# Side-chain changes in a minibinder against a ClbS/DfsB family protein

A tryptophan on one of the target's helices is the most distinctive residue of this site, with leucines close by and arginines and acidic residues around it. The target is a bacterial four-helix bundle protein of the ClbS/DfsB family, and the binder is an 87-residue miniprotein. All structures and binding effects described here are computed, and none has been measured.

Target sequence: MTIDIHERRAILQEIQSAWVELRNALRNLTEHEIVETGSWGAYSFKDMMAHIATWERLLMQRIQALEEGREPPTIDDIDAFNEEDIQRNQNLSLREVWDRFLETHEKLIELLERTPVLTRELVAADTYEHYREHLQDILEYEKRRSPSRRLKKE

Starting binder: LRDLLGKDVQIVLLQNDEKVTLTLIFWGEGSVQFMMVDFLFERKDVDKLGAETKEEITDALLELEKEKILEAFEAFKKGDRKNITFN

The two are predicted to dock like this:
């Protein structure tokens, strides 16, 4: 079932708004803060960027399967998948992760602009809900560091 | 312009029916330090440029904002890495 152009536009606007907020929060972190292990659970915000890109790529694979009339792939143990994926990507440089983070999202948006299978239910968990969840992780990190940084450095 | 910026600049165009965003990332030595510069446009203003492909739109916008891009790049080379958003 194909949604109308107004609903498609509303979905894309929500995705883009949440993405921009997340990207801006990430770009405001210093290079040291982005790569610091432990800033995001057991991981870094660099790991978070690669993690988000992985789920966007999985969403694109699901969309492509639905367009071809195939069953989308499923993941039985999401936590194990996420841990393995993060470990797989940990050797990427910060530049490689920024490339992947930006390029994957660009390709996702191009697909969502054109795909006949787009629905809000299909995309919400892997796009704007996911971006908003991790934006909160960054904001909580910023609160944790603030007491030790009340004296401004020059 | 691309020749002046070299290989250590990443350029990304994100667009939809209402907005076009041109993003540049300047990368420092070893690809650790970086600076982002965003240019925000209304789709209708970009459409007036007459470019059709993503590459043509990107090149047209790079030329349109050339002076601001070069100023930001010079600031980056001097160690000023504050991210910038235009419009």
């Amino acid at each position: 079932m194909t949604i109308d152009i107004h609903e498609r536009r509303a979905i894309l606007q929500e995705i883009q708004s949440a993405w921009v907020e997340l990207r801006n929060a990430l770009r405001n972190l210093t290079e040291h803060e982005i790569v610091e292990t432990g800033s995001w659970g057991a991981y870094s915000f660099k790991d978070m960027m690669a993690h988000i890109a992985t789920w966007e790529r999985l969403l694109m694979q699901r969309i492509q399967a639905l367009e071809e009339g195939r069953e989308p792939p499923t993941i039985d143990d999401i936590d194990a998948f996420n841990e393995e994926d993060i470990q797989r990507n940990q050797n990427l440089s910060l530049r490689e992760v920024w490339d992947r983070f930006l390029e994957t999202h660009e390709k996702l948006i191009e697909l969502l602009e054109r795909t006949p299978v787009l629905t809000r239910e299909l995309v919400a968990a892997d796009t704007y809900e996911h971006y908003r969840e991790h934006l909160q992780d960054i904001l909580e990190y910023e609160k944790r560091r603030s007491p030790s940084r009340r004296l401004k450095k020059e | 312009l691309r020749d002046l910026l070299g290989k250590d600049v990443q350029i990304v165009l994100l667009q939809n029916d209402e907005k076009v965003t041109l993003t540049l990332i300047f990368w420092g030595e070893g690809s650790v330090q970086f600076m982002m510069v965003d240019f925000l446009f209304e789709r209708k203003d970009v459409d007036k440029l007459g470019a059709e492909t993503k590459e043509e739109i990107t090149d047209a916008l790079l030329e349109l904002e050339k002076e601001k891009i070069l100023e930001a790049f010079e600031a980056f080379k001097k160690g000023d890495r504050k991210n910038i958003t235009f419009n």

In the starting model, binder W27, F34 and M36 gather around the tryptophan, target W98. Binder D38 forms salt bridges with target R23 and R27, and binder K54 with target E106 and E110. Each variant is made from the running best, initially the starting binder, and compared with it.

## 1. L14Q

L14Q comes out ahead in the prediction. Leucine, on the binder's first strand, rests against target Q16, H105 and I109, whereas glutamine only grazes target W19, L102 and H105. Binder Q10 also loses its packing against target D99, as does binder I25 against target L102. An amide may suit this partly polar patch, but the thinner contacts do not explain the gain. The variant becomes the running best.

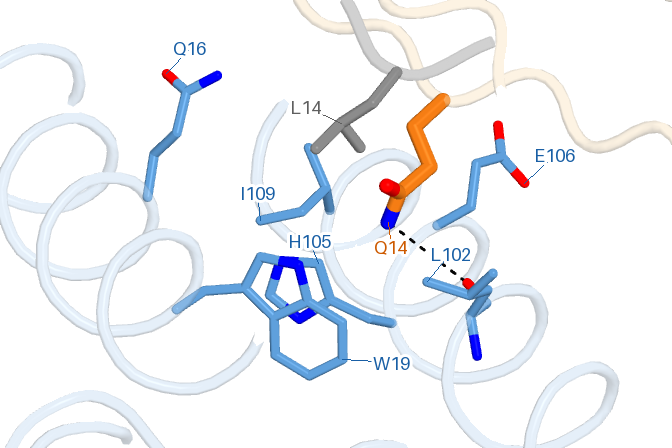
L14Q with target Q16, W19, L102, H105, E106 and I109; in the close-ups the old side chain is gray, the new one orange and target residues blue. Throughout, dashed lines are the polar contacts of just the one model drawn; the description keeps to bonds found in a majority of the models.

## 2. L13H

Predicted binding is weaker with L13H. Leucine and histidine at this first-strand position both make only marginal contact with target E106, so the interface offers no clear cause. A polar ring may support the binder's own structure less well than leucine does. Leucine stays.

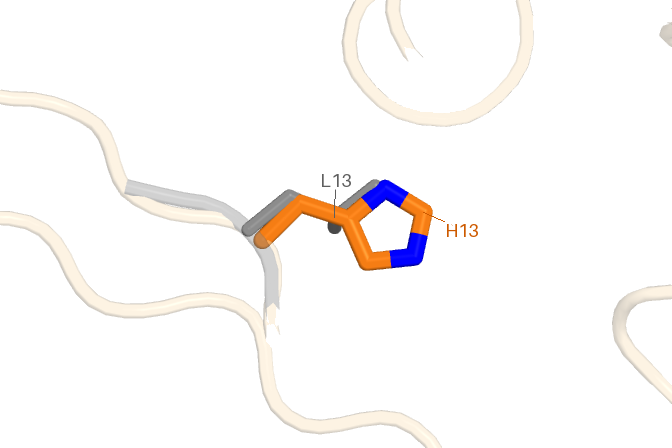
L13H, with no target residue near enough to be drawn.

## 3. L13M

L13M leaves predicted binding about the same. Methionine skims target E106 as leucine does, and neighboring binder V12 gains packing against that glutamate, to no evident benefit. A flexible, nonpolar side chain seems an adequate substitute here, but the change is not kept.

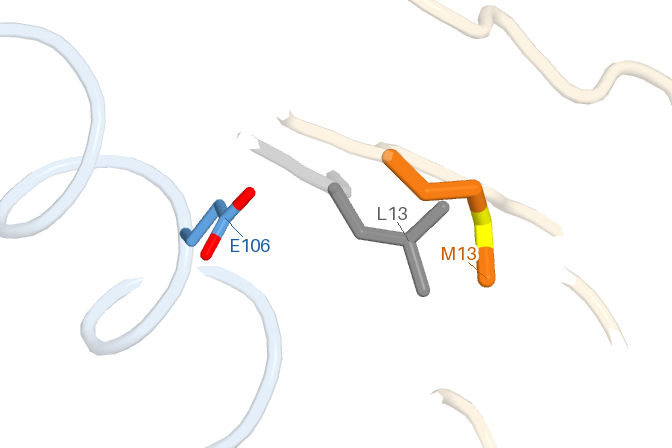
L13M beside target E106.

## 4. E18A

E18A is expected neither to help nor to hurt. The glutamate, in a binder loop, hydrogen-bonds to target Q13, while alanine has no lasting contact with the target. The bond appears dispensable, perhaps because water can satisfy both polar groups about as well. The running best keeps E18.

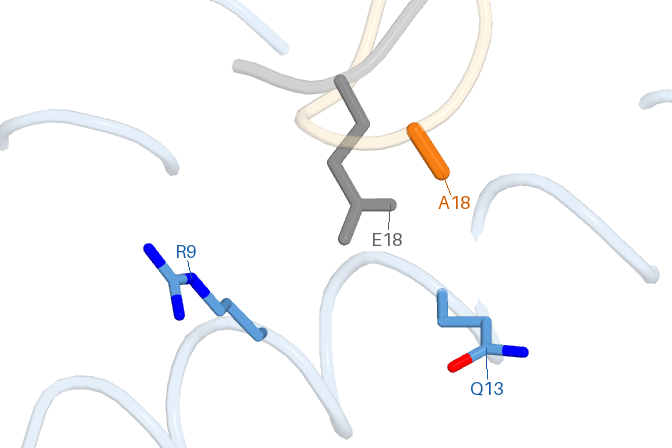
E18A with target R9 and Q13.

## 5. L13W

L13W is a much poorer predicted binder. Leucine has only slight contact with target E106, yet with tryptophan the binder can no longer be placed reliably on the target, so no new contacts can be described. Since methionine is tolerated and histidine is not, one inference is that rigid rings fit this position badly, the larger one especially. The change is discarded.

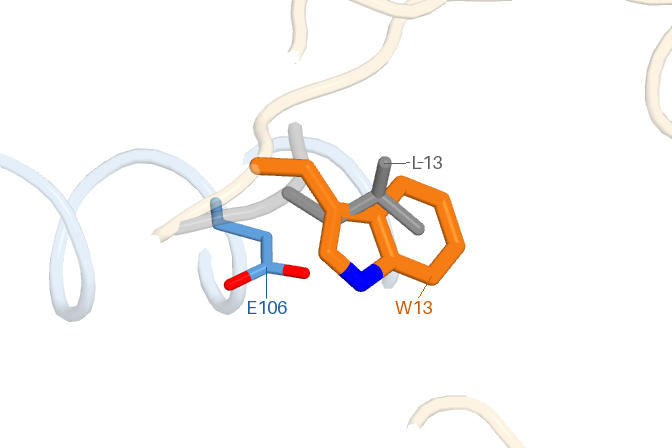
L13W near target E106.

## 6. T23E

T23E is predicted to diminish binding sharply. In the running best this second-strand threonine just brushes target R23; with glutamate, the modelled binding arrangement is too uncertain to interpret. Pairing an acid with an arginine looks attractive, but binder D38 already serves that arginine in the starting model. A second acid might crowd it, and threonine also generally favors strands more than glutamate does. Neither explanation is established, and threonine remains.

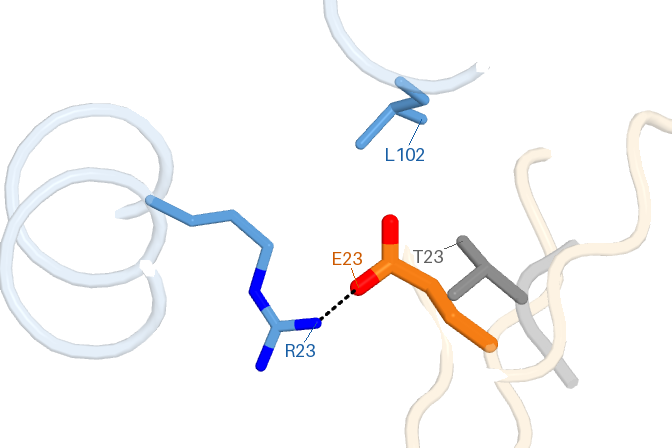
T23E with target R23 and L102.

## 7. N16P

N16P comes out about level in the prediction. The loop asparagine lightly touches target Q16, whereas proline lies against target N28, with the binder in a different pose. Proline restricts the backbone and may reshape the loop. Because the binder has moved, the tie says little about how proline fits the original site, and it is not adopted.

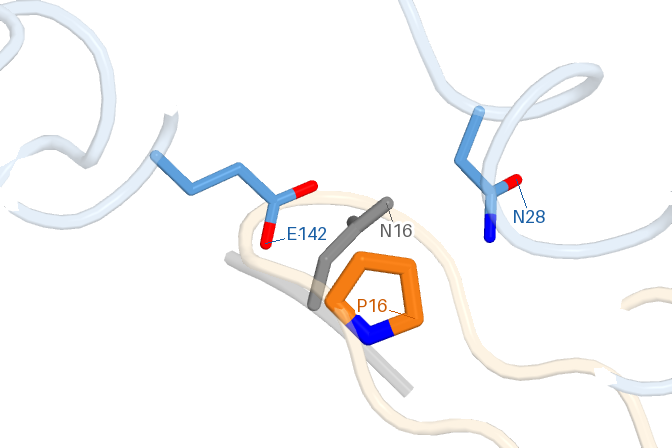
N16P with target N28 and E142, the old binder overlaid on the new pose.

## 8. I84V

Predicted binding is essentially unchanged by I84V. On the binder's fourth strand, both residues make only glancing contact with target R27. Both are branched, nonpolar and well suited to strands, and the extra carbon of isoleucine seems to matter little. The running best retains I84.

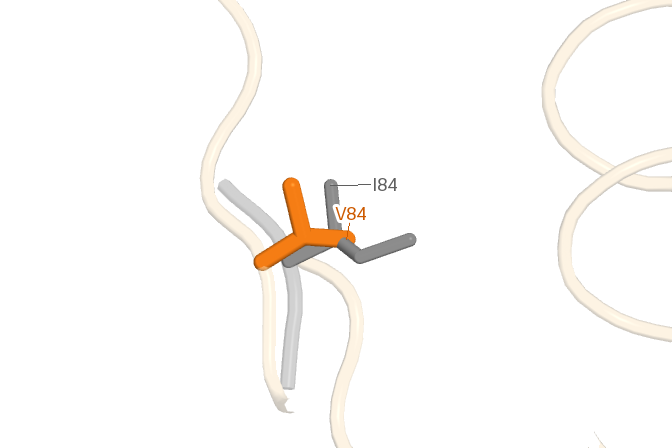
I84V, which has no target residue close enough to show.

## 9. N83M

N83M is expected to hurt binding. The asparagine, in a binder loop, hydrogen-bonds to the backbone of target R27. Methionine leans on that arginine but has no amide to make the bond, which plausibly accounts for the setback. Binder Q10 regains packing against target D99, evidently without compensating. Asparagine is kept.

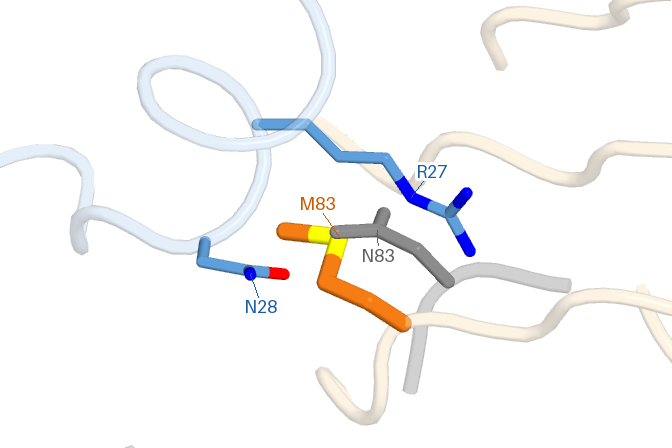
N83M with target R27 and N28.

## 10. V12I

V12I makes no appreciable difference to predicted binding. Valine on the first strand sits against target L102, and isoleucine does the same. Either gives the leucine a nonpolar partner, and the slightly longer side chain reaches nothing new. Valine stays in the running best.

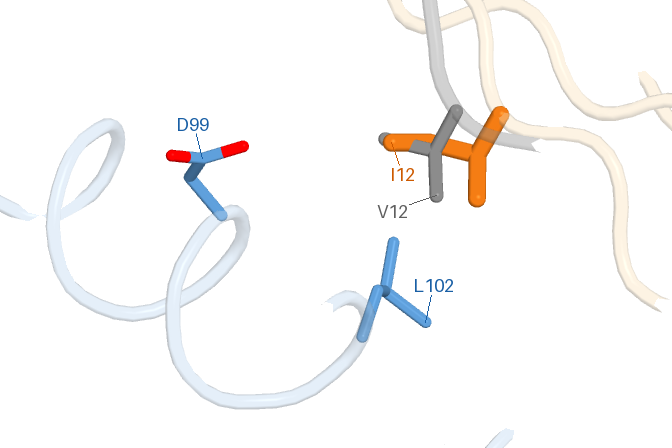
V12I with target D99 and L102.

## 11. V12Y/S31D

V12Y/S31D comes out far ahead in the prediction. Tyrosine keeps valine's contact with target L102, extends the packing to target D99 and E106, and hydrogen-bonds to D99. Its ring can cover nonpolar surface while its hydroxyl meets an acid, a good match for this mixed patch.

In a binder loop, D31 rests against target R95 as serine does and adds a salt bridge to it, while binder D8 loses its own salt bridge to that arginine. Both changes offer plausible gains, but neither is tested alone, so the credit cannot be divided. Both enter the running best.

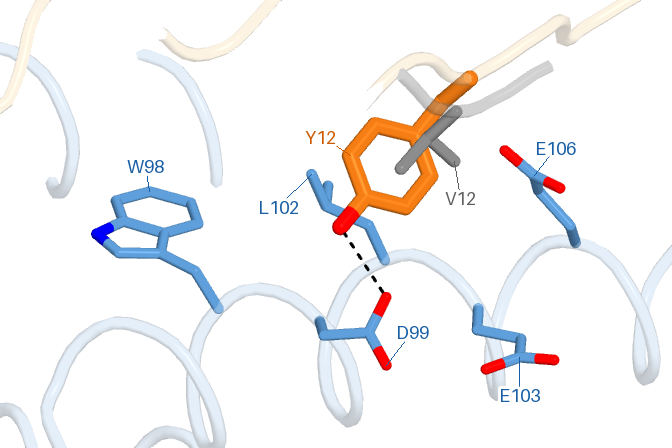
The V12Y change with target W98, D99, L102, E103 and E106.

## 12. Q33E

Q33E is predicted to boost binding. Glutamine and glutamate at this loop position each make only faint contact with target E31. The contacts do not explain the result, and a negative charge near another would ordinarily seem unfavorable. An effect on the loop's shape or on longer-range electrostatics is possible. E33 is carried forward.

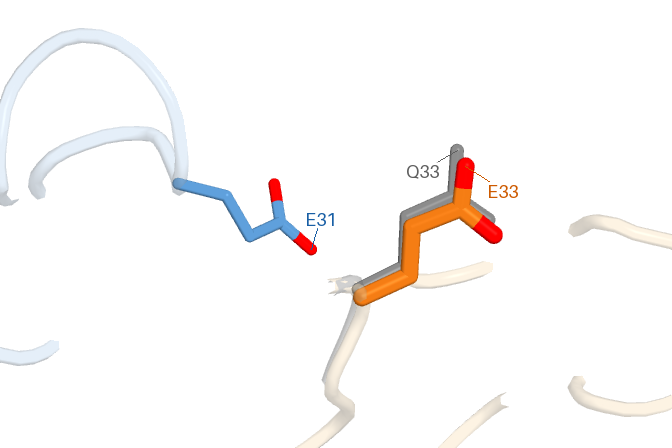
Q33E beside target E31.

## 13. Y12N/N83D

Predicted binding is much weaker with Y12N/N83D. N12 still contacts target L102, but it loses tyrosine's hydrogen bond to target D99 and trades packing against target E106 for a hydrogen bond. D83 stays against target R27 without bonding to its backbone, as might be expected when a side chain that can donate a hydrogen bond gives way to one that normally only accepts.

Elsewhere, the backbone of binder L13 loses a hydrogen bond to target E106, while binder Q10 and E33 settle against target D99 and E31, respectively. Either change could contribute to the decline, and neither is kept.

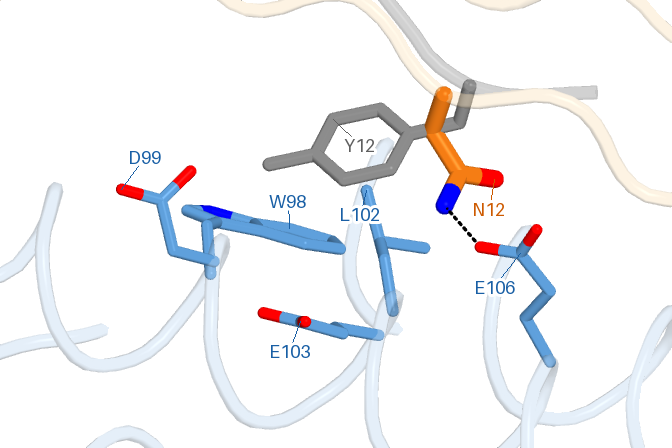
The Y12N change with target W98, D99, L102, E103 and E106.

## 14. E33K

E33K comes out behind in the prediction. Lysine lies against target E31, which glutamate scarcely reaches, but forms no salt bridge despite the opposite charge. Glutamate thus outperforms both glutamine and lysine, suggesting a preference for negative charge here that the direct contacts do not account for. The running best keeps E33.

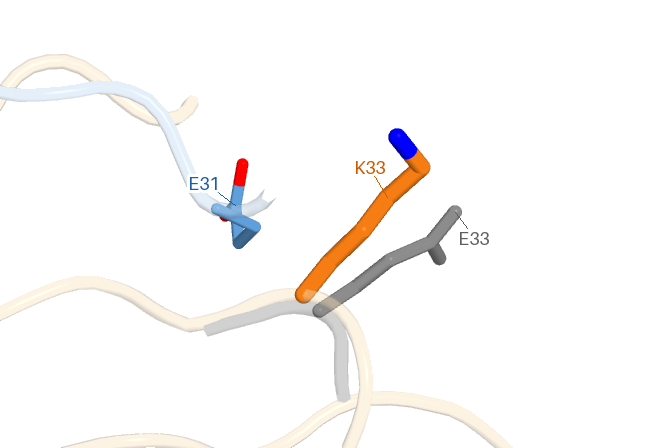
E33K beside target E31.

## 15. N83W

N83W is a poorer predicted binder. Asparagine both nestles against target R27 and hydrogen-bonds to its backbone; tryptophan preserves only the packing. Methionine and aspartate lose the same bond, which suggests that the placement of a small amide matters more here than bulk. The change is dropped.

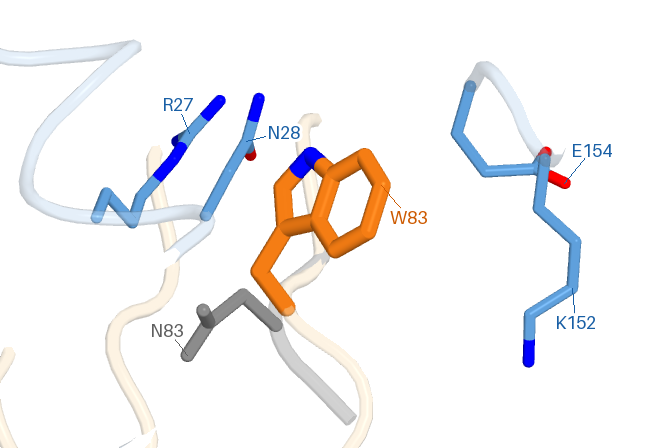
N83W with target R27, N28, K152 and E154.

## What the target asks of a binder

The best design overall carries V12Y/L14Q/S31D/Q33E. Its predicted binding is much stronger than that of the starting binder, and its interface is modelled with confidence.

Final binder: LRDLLGKDVQIYLQQNDEKVTLTLIFWGEGDVEFMMVDFLFERKDVDKLGAETKEEITDALLELEKEKILEAFEAFKKGDRKNITFN

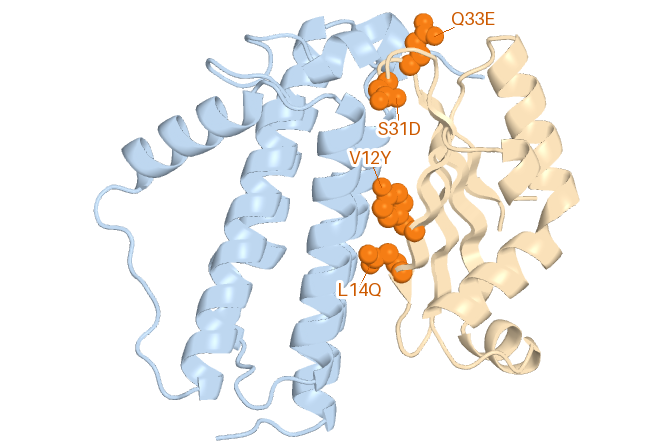
The final complex, with the target pale blue, the binder pale orange and side chains that differ from the start as orange spheres.

The modelled interface centers on large nonpolar side chains: binder I25, W27, F34 and M36 cover target W98, with W27 and F34 also reaching target L94. Around them, binder D38 pairs with target R23 and R27, and binder K54 with target E106 and E110. None of these binder positions is varied, so their importance is inferred from structure alone.

The predictions favor binder Y12, spanning target D99, L102 and E106, together with binder D31 at target R95. They favor asparagine at binder position 83 for its bond to the backbone of target R27, and threonine over glutamate at position 23, facing target R23. Binder Q14 and E33 are also preferred, for reasons the contacts leave open.

The predictions argue against histidine or tryptophan at binder position 13, bulky replacements for N83, and the Y12N/N83D pair. They also caution against choosing a charge solely to oppose the nearest target residue, since both T23E and E33K are expected to hurt binding.